The target is a carboxypeptidase regulatory-like domain-containing protein from Planctomycetaceae: MNVGVCCLFLLGCGTDSTGPERFVLSGQVLHNGQPVPAGQVILMPDTAKGNQGPGAVGTIENGRWHTDPNKGPVSGPHIAMLNGYASTEATVPGGDPPMLFTEFKTEVDVTADASDVDFDVNVKGK

The starting binder is a 124-residue nanobody: QVQLQESGGGLVQPGGSLRLSCAASGFSIQYYNMSWVRQAPEKGLEWVSTIDPFDGSTYYKDSVKGRFTVSRDNAKNTLYLQMNSLKPEDAAQYYCARPRYLDIPTRDPELLLRGQGTQVTVSS

Modelled complex:
């Protein structure tokens, strides 16, 4: 019998207090079936569905996106906004690269870390 | 296409006030860390202020804290900088700016997409 372990500290400590858990997401990003070379994914908690908290940012490279380190989303429903670009090279210094699409929006529900959060953007390019 | 157009600059006496505006097109400012940066004659670009898109937190260079206020109107897609108690050292070309999409959000003026700017002149 191991009764001397009264390790009560494991319970009431610290973890109850503060910032929300952040999750690590990644997945495939396609534009009309083609891998998106570069871009970003911005996740905003969907306040219309009662969610709140900090937003999150991820980077698209070579047809896949991954949340930036330590900047993953909180749990719950989000609006994902995606920008997709044809290359990593800006057309002018300090500018954005040639656009494939901008501000494509879709819904994402964050429940756990996941590597299969895929986006298929089926819109005409600009 | 992405464009930023600053306005509201002008000549003001020390201690005076100005309100700068930045009309954005081609993107929605609500998703970006929008910043003001400035450049005085013969000086490099200097970060002034940022507003966080997610929680609305505002950040300021120490020398302007308490005198400048950054704000935005997402419905008008417009960023503002209210400048009070202006000093001669505040004279500069002011630019509104956002991170380029390939960069992590940053306050480094060299990594920001910015407009053509608006001139603020402070004279006795």

The site has two parts. The target's strands present a nonpolar patch of I42, M44, V57 and M81, bordered by the polar Q40, N83, E103 and K105. Beyond its Y85 runs a loop carrying T88, G94, G95, D96 and P97. The nanobody meets the strands with S28, Y31 and Y32 from CDR1 and F54 from CDR2, and reaches the loop with R98, R100, Y101 and L102 from CDR3. Numbering is sequential along each chain and follows no antibody scheme.

All structures and outcomes here are computed rather than measured, so real binding may differ. Each variant is built on the best design so far and compared with it.

How should Y101->Q rank against the starting design? Below it in predicted binding. The binder's tyrosine rests against the target's G39, Q40, Y85 and P97, while its backbone hydrogen-bonds to Q40 and D96. Glutamine could offer the same backbone bonds, so the missing ring is the likelier problem, though the variant's pose is too uncertain to confirm this.

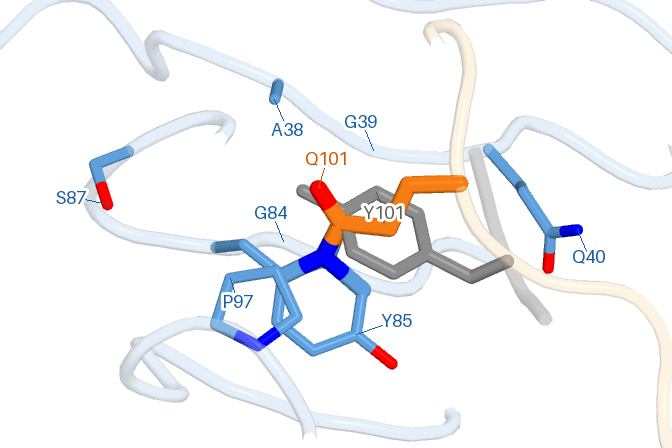
Y101->Q near the target's Q40, Y85 and P97, with the old side chain in gray, the new one in orange and target residues in blue. Throughout, dashed lines are the polar contacts of just the one model drawn; some don't hold up in repeat predictions, and the text doesn't count them.

Does combining Q30->W with Y101->N favor binding? It is predicted to disfavor it. The binder's Q30 only grazes the target's M44, whereas asparagine at 101 removes a well-packed ring. That loss is a plausible cause, but with two mutations and no reliable pose, the bulky tryptophan cannot be cleared.

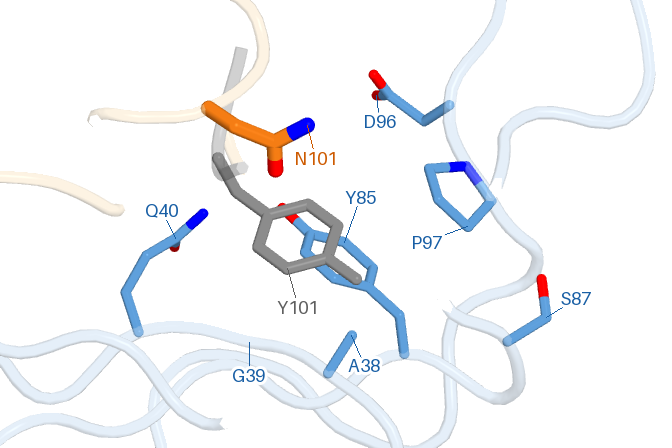
Y101->N beside the target's G39, Q40, Y85 and P97.

Would F54->H be worth keeping? No, predicted binding declines sharply. The binder's phenylalanine lies on the target's I42, M44, G55 and V57, a largely greasy surface. Histidine is also a flat ring, but its nitrogens need polar partners that these side chains cannot supply. This may be why the variant finds no convincing position.

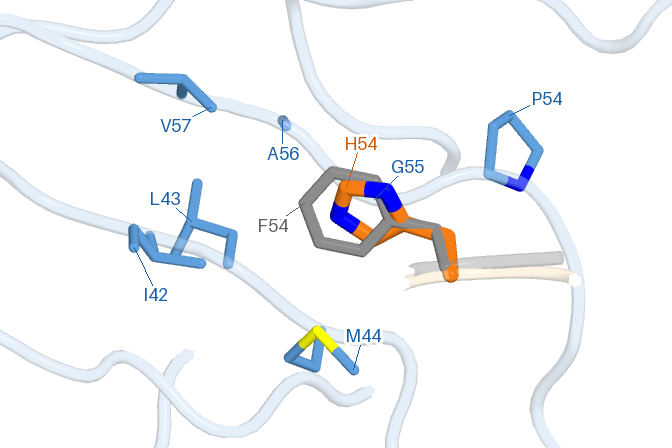
F54->H, laid onto the earlier design's pose, with the target's I42, M44, G55 and V57.

Where does L102->I rank? Below the starting design, by prediction. The binder's leucine sits against T88 and P97 in the target's loop. Isoleucine is just as large and similarly nonpolar, but it branches closer to the backbone. No dependable structure shows the consequence, although the result suggests that shape matters here.

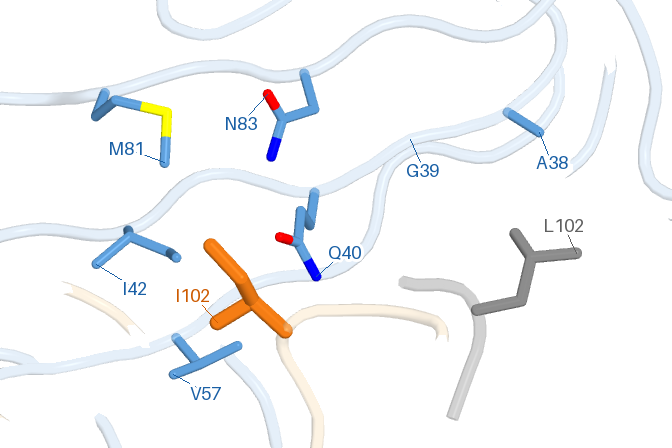
L102->I, overlaid on the earlier pose, with the target's Q40, I42, V57, M81 and N83 drawn.

Does Y31->Q help or hinder? It greatly hinders modelled binding. The binder's tyrosine spans the target's I42, M44, M81, E103 and K105, and hydrogen-bonds to that lysine. Glutamine can form hydrogen bonds too, but probably cannot cover the nonpolar patch as a broad ring does. Its own contacts remain uncertain.

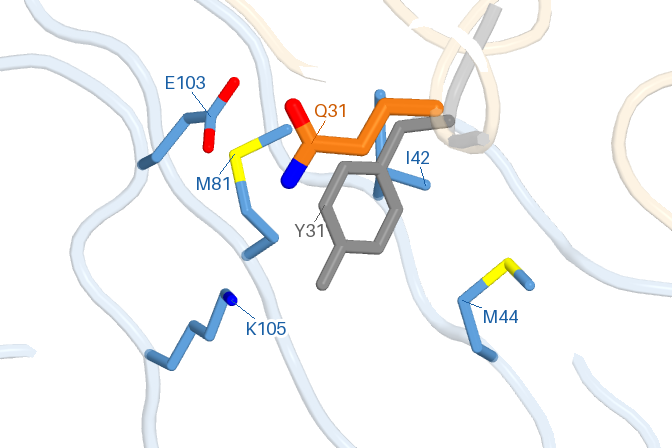
Y31->Q, placed on the earlier pose, among the target's I42, M44, M81, E103 and K105.

Is R100->F a mutation to adopt? No, binding is expected to weaken. The binder's arginine lies along the target's G94 and G95. Glycines present little besides backbone, so a rigid ring may have nowhere to settle. The variant cannot be placed with confidence, and the starting design stays.

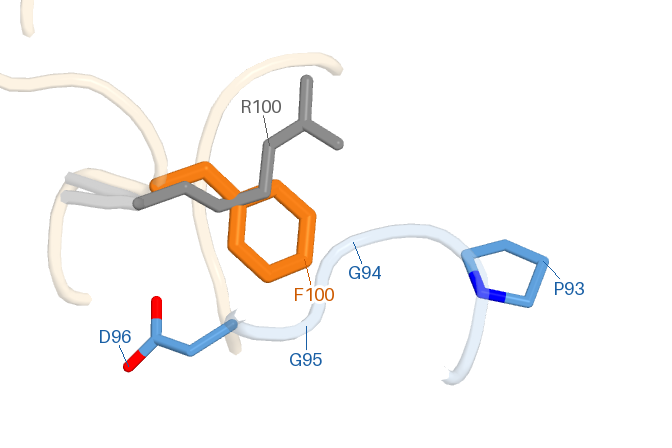
R100->F, superimposed on the earlier pose, beside the target's P93, G94, G95 and D96.

How does F27->L with Y101->F rank against the start? Above it in predicted binding, and both mutations carry forward. Binder position 27 only brushes the target's E103, before and after. At 101, phenylalanine retains the backbone hydrogen bonds to the target's Q40 and D96 and the contact with Y85, while its other packing shifts from G39, Q40 and P97 to D96 and M99.

Elsewhere, the binder's Y32 gains a hydrogen bond to the target's E103 as Y31 stops packing there, and the binder's L102 reaches the target's Y85. Dropping the hydroxyl may let the ring reseat itself, but neither mutation is tested alone, so the gain belongs to the pair.

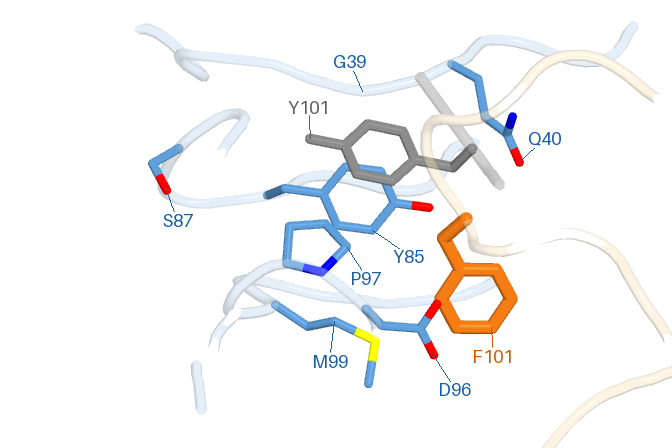
Y101->F with the target's Q40, Y85, D96, P97 and M99.

Do F54->G and R100->K together favor binding? They strongly disfavor it in the prediction, leaving no trustworthy pose. Glycine removes the side chain covering the target's I42, M44 and V57 and may loosen CDR2. Lysine keeps the positive charge beside the target's G94 and G95, so it looks the milder change, though their effects cannot be separated.

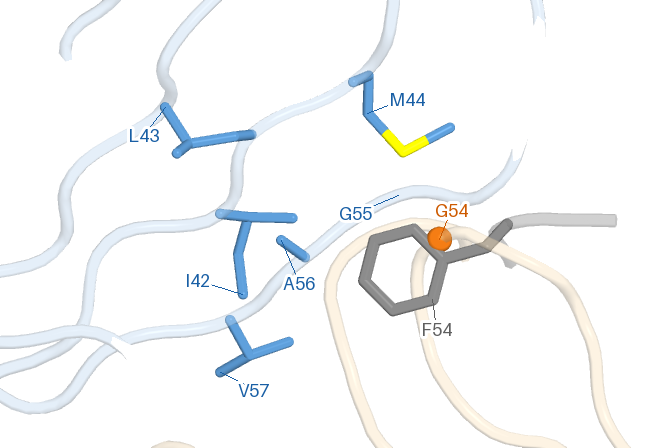
F54->G over the target's I42, M44, G55 and V57.

If R100->T were adopted, would it be worth keeping? Yes, predicted binding improves greatly, making this the best design so far. Arginine touches the target's G94 and G95, while threonine touches only G95. Across the interface, the binder's F54 gains a backbone-to-backbone hydrogen bond with the target's G55. A short side chain that branches near the backbone may steady CDR3 and let the nanobody sit better, although the local contacts alone do not explain so large a gain.

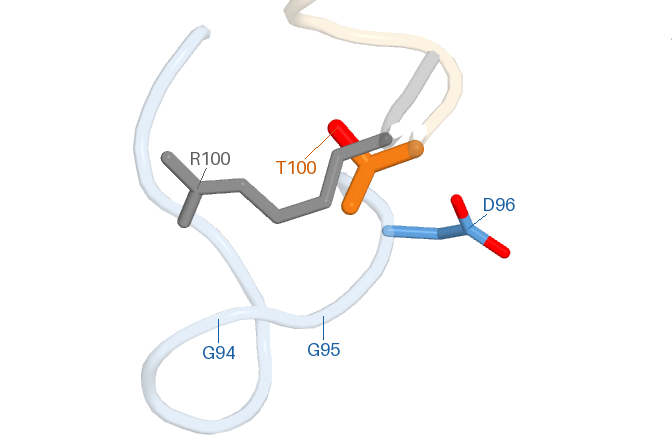
R100->T next to the target's G94, G95 and D96.

How should F54->E rank against this threonine-bearing design? Far below it in computed binding. Glutamate still touches the target's G55, but loses the backbone hydrogen bond to it and the packing against I42 and M44. A charged group is costly to strip of water, and this nonpolar patch probably offers nothing in return.

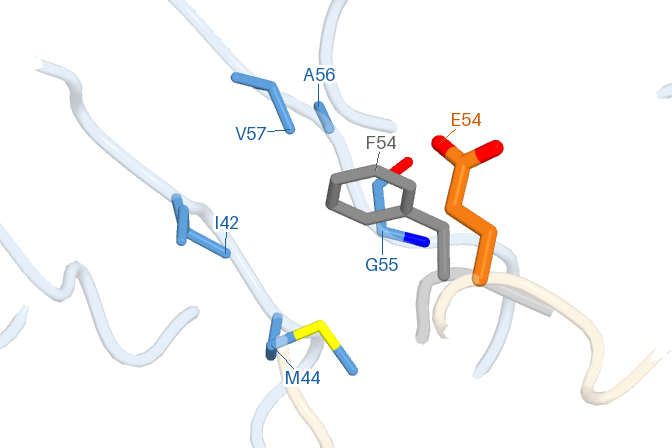
F54->E facing the target's I42, M44, G55 and V57.

Does F101->P work for or against binding? Heavily against it, the model predicts. In the best design so far, the binder's F101 nestles among the target's N83, Y85, D96, P97, M99 and T102, with backbone hydrogen bonds to Y85 and D96. Proline has neither an aromatic ring nor a backbone NH, so it could upset both packing and bonding. No clear pose emerges to show which.

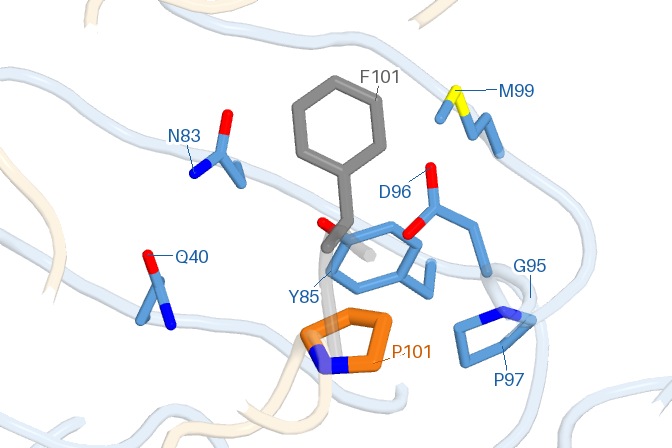
F101->P amid the target's N83, Y85, D96, P97 and M99.

Would Y32->R with T100->K be worth carrying forward? No, expected binding falls steeply and the placement becomes unreliable. The binder's Y32 leans on the target's M81 and hydrogen-bonds to N83 and E103, an arrangement that flexible arginine may fail to reproduce despite a charge that complements E103. Lysine also returns a long, charged side chain to the position beside the target's G95. Either could be responsible.

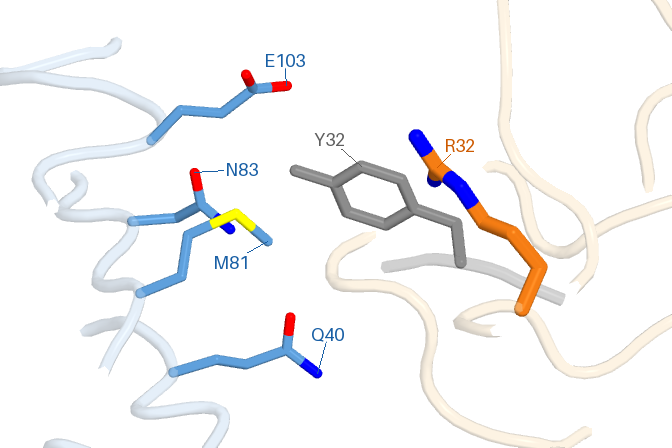
Y32->R near the target's Q40, M81, N83 and E103.

Where does Y32->L with F54->I stand against the best design so far? Far below it in predicted binding, without a settled pose. Leucine cannot make tyrosine's hydrogen bonds to the target's N83 and E103. Isoleucine keeps binder position 54 nonpolar but presents a different shape to the target's I42 and M44. The pair does not reveal how either would fare alone.

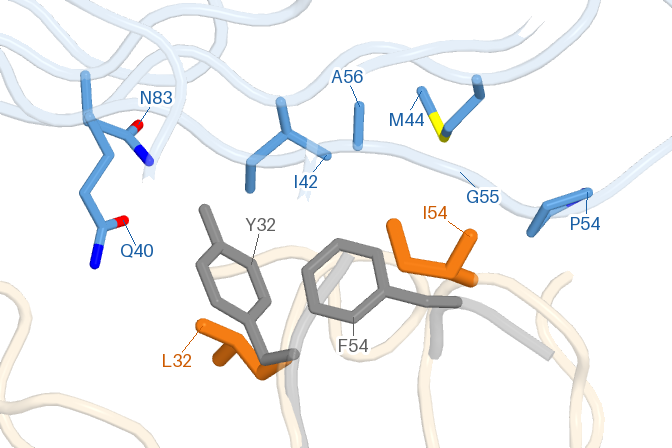
F54->I and Y32->L with the target's Q40, I42, M44, G55 and N83.

Is binding favored by Q30->W together with T100->L? It is strongly disfavored in the model, and the new contacts cannot be read reliably. The binder's Q30 has only a glancing contact with the target's M44, and tryptophan adds considerable bulk there. Leucine is larger than threonine and lacks its hydroxyl, which may suit the backbone around the target's G95 poorly. Neither effect is isolated.

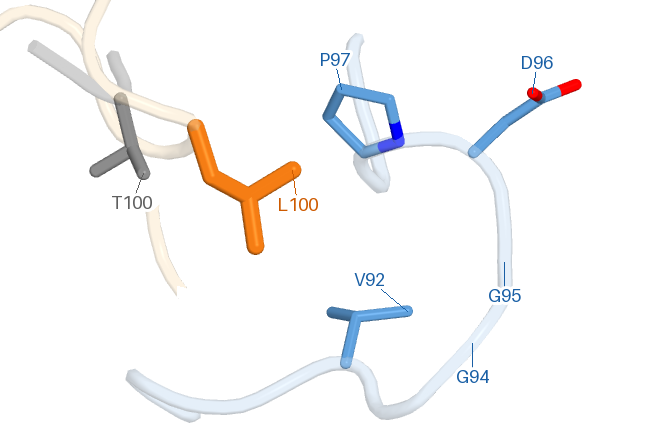
T100->L alongside the target's G94, G95, D96 and P97.

Should Y31->H be kept? No, predicted binding drops a long way. Histidine still meets the target's M44 and M81, but no longer reaches I42 or K105. The binder's F54 also loses its contact with the target's M44 and its backbone bond to G55. The larger tyrosine ring thus seems to help seat CDR2 as well as covering the patch itself.

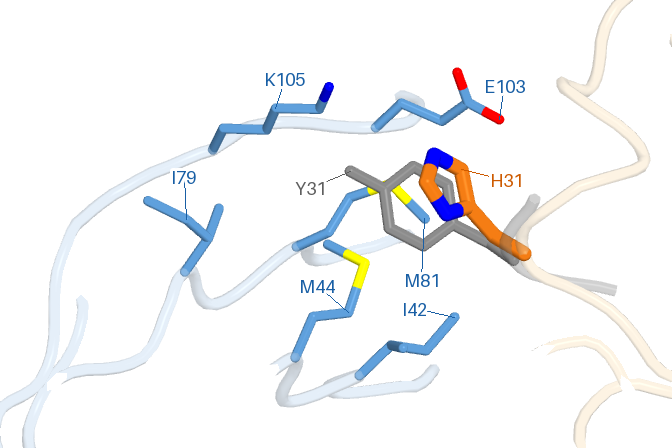
Y31->H against the target's I42, M44, M81 and K105.

How does Y32->L with L102->N rank? Far below the best design so far, according to the prediction. The first mutation removes the hydroxyl that bonds to the target's N83 and E103. The second puts a polar amide where leucine lies against the target's Y85, T88 and P97. Both are plausible costs, but no credible pose is available to distinguish them.

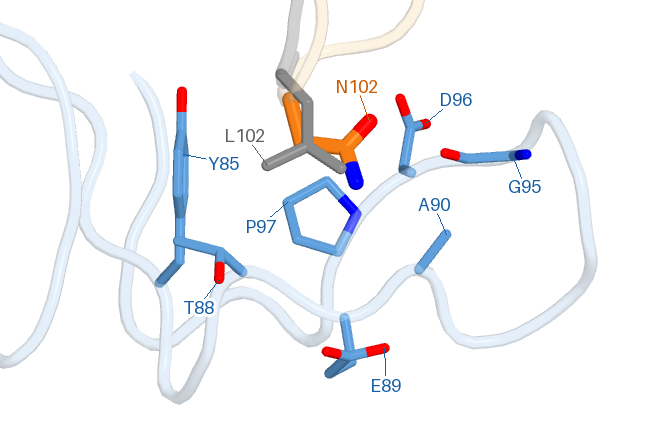
L102->N, laid over the earlier pose, with the target's Y85, T88, A90 and P97.

Does F54->L favor or disfavor binding? It favors predicted binding and joins the best design so far. Leucine preserves the contacts with the target's M44 and G55, including the backbone hydrogen bond, and trades I42 for V57. The position apparently needs no aromatic ring, and a smaller, more adaptable nonpolar side chain may fit this surface more comfortably.

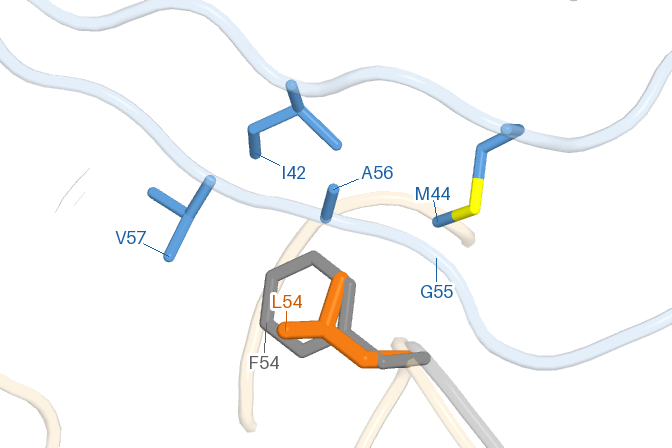
F54->L beside the target's I42, M44, G55 and V57.

Would Y31->R with F101->L be worth adopting? No, computed binding is much weaker and the pose is uncertain. Arginine brings a positive charge to where tyrosine covers the target's I42, M44 and M81, close to the like-charged K105. Leucine gives up the flat face that meets the target's Y85, D96, P97 and M99. Either lost ring could account for the decline.

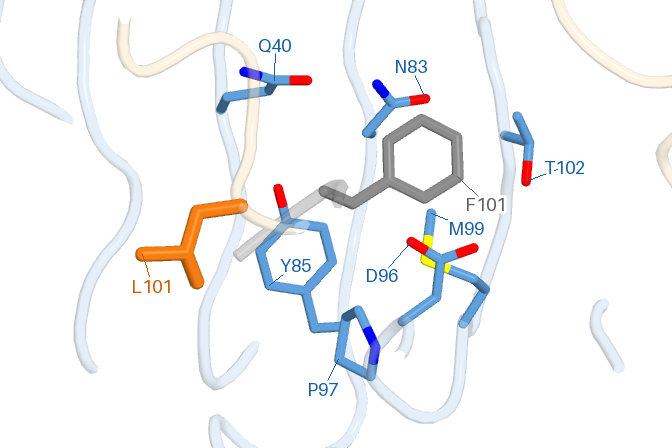
F101->L, set onto the earlier pose, among the target's Y85, D96, P97 and M99.

The best design overall carries F27->L, F54->L, R100->T and Y101->F. It has a confidently modelled interface and is predicted to bind far better than the start.

Its sequence is: QVQLQESGGGLVQPGGSLRLSCAASGLSIQYYNMSWVRQAPEKGLEWVSTIDPLDGSTYYKDSVKGRFTVSRDNAKNTLYLQMNSLKPEDAAQYYCARPTFLDIPTRDPELLLRGQGTQVTVSS

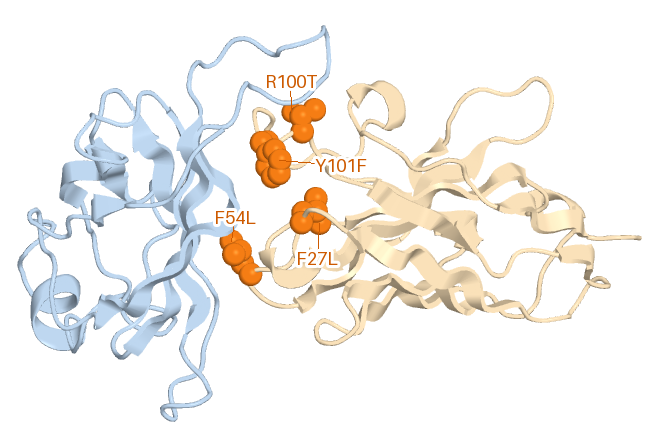
The whole final complex, with the target in pale blue, the binder in pale orange and the side chains that differ from the start as orange spheres.

So what does this target want from a binder? On its strands, the predictions favor nonpolar cover. Tyrosine at binder position 31 spans the target's I42, M44 and M81, while leucine at 54, preferred over phenylalanine, meets the target's M44 and V57 and bonds to the backbone of G55. At the polar edge, the binder's Y32 hydrogen-bonds to the target's N83 and E103, although it is only ever replaced alongside another mutation.

Around the target's loop, the predictions favor a compact threonine at binder position 100, an aromatic ring at 101 with its backbone free to hydrogen-bond, and leucine at 102, which ends up against the target's Y85, T88, A90 and P97. The preference for F101 over tyrosine is seen only together with L27. The binder's S28 hydrogen-bonds to the target's E103 and its R98 forms a salt bridge with the target's D96 in both the starting and final models, but neither is tested.

The predictions argue most directly against glutamine or histidine at binder position 31, polar or charged side chains at 54, bulky ones at 100, glutamine or proline at 101, and isoleucine at 102. They favor nonpolar side chains of a closely matching shape on the target's nonpolar surfaces, with little bulk beside its glycine-rich loop.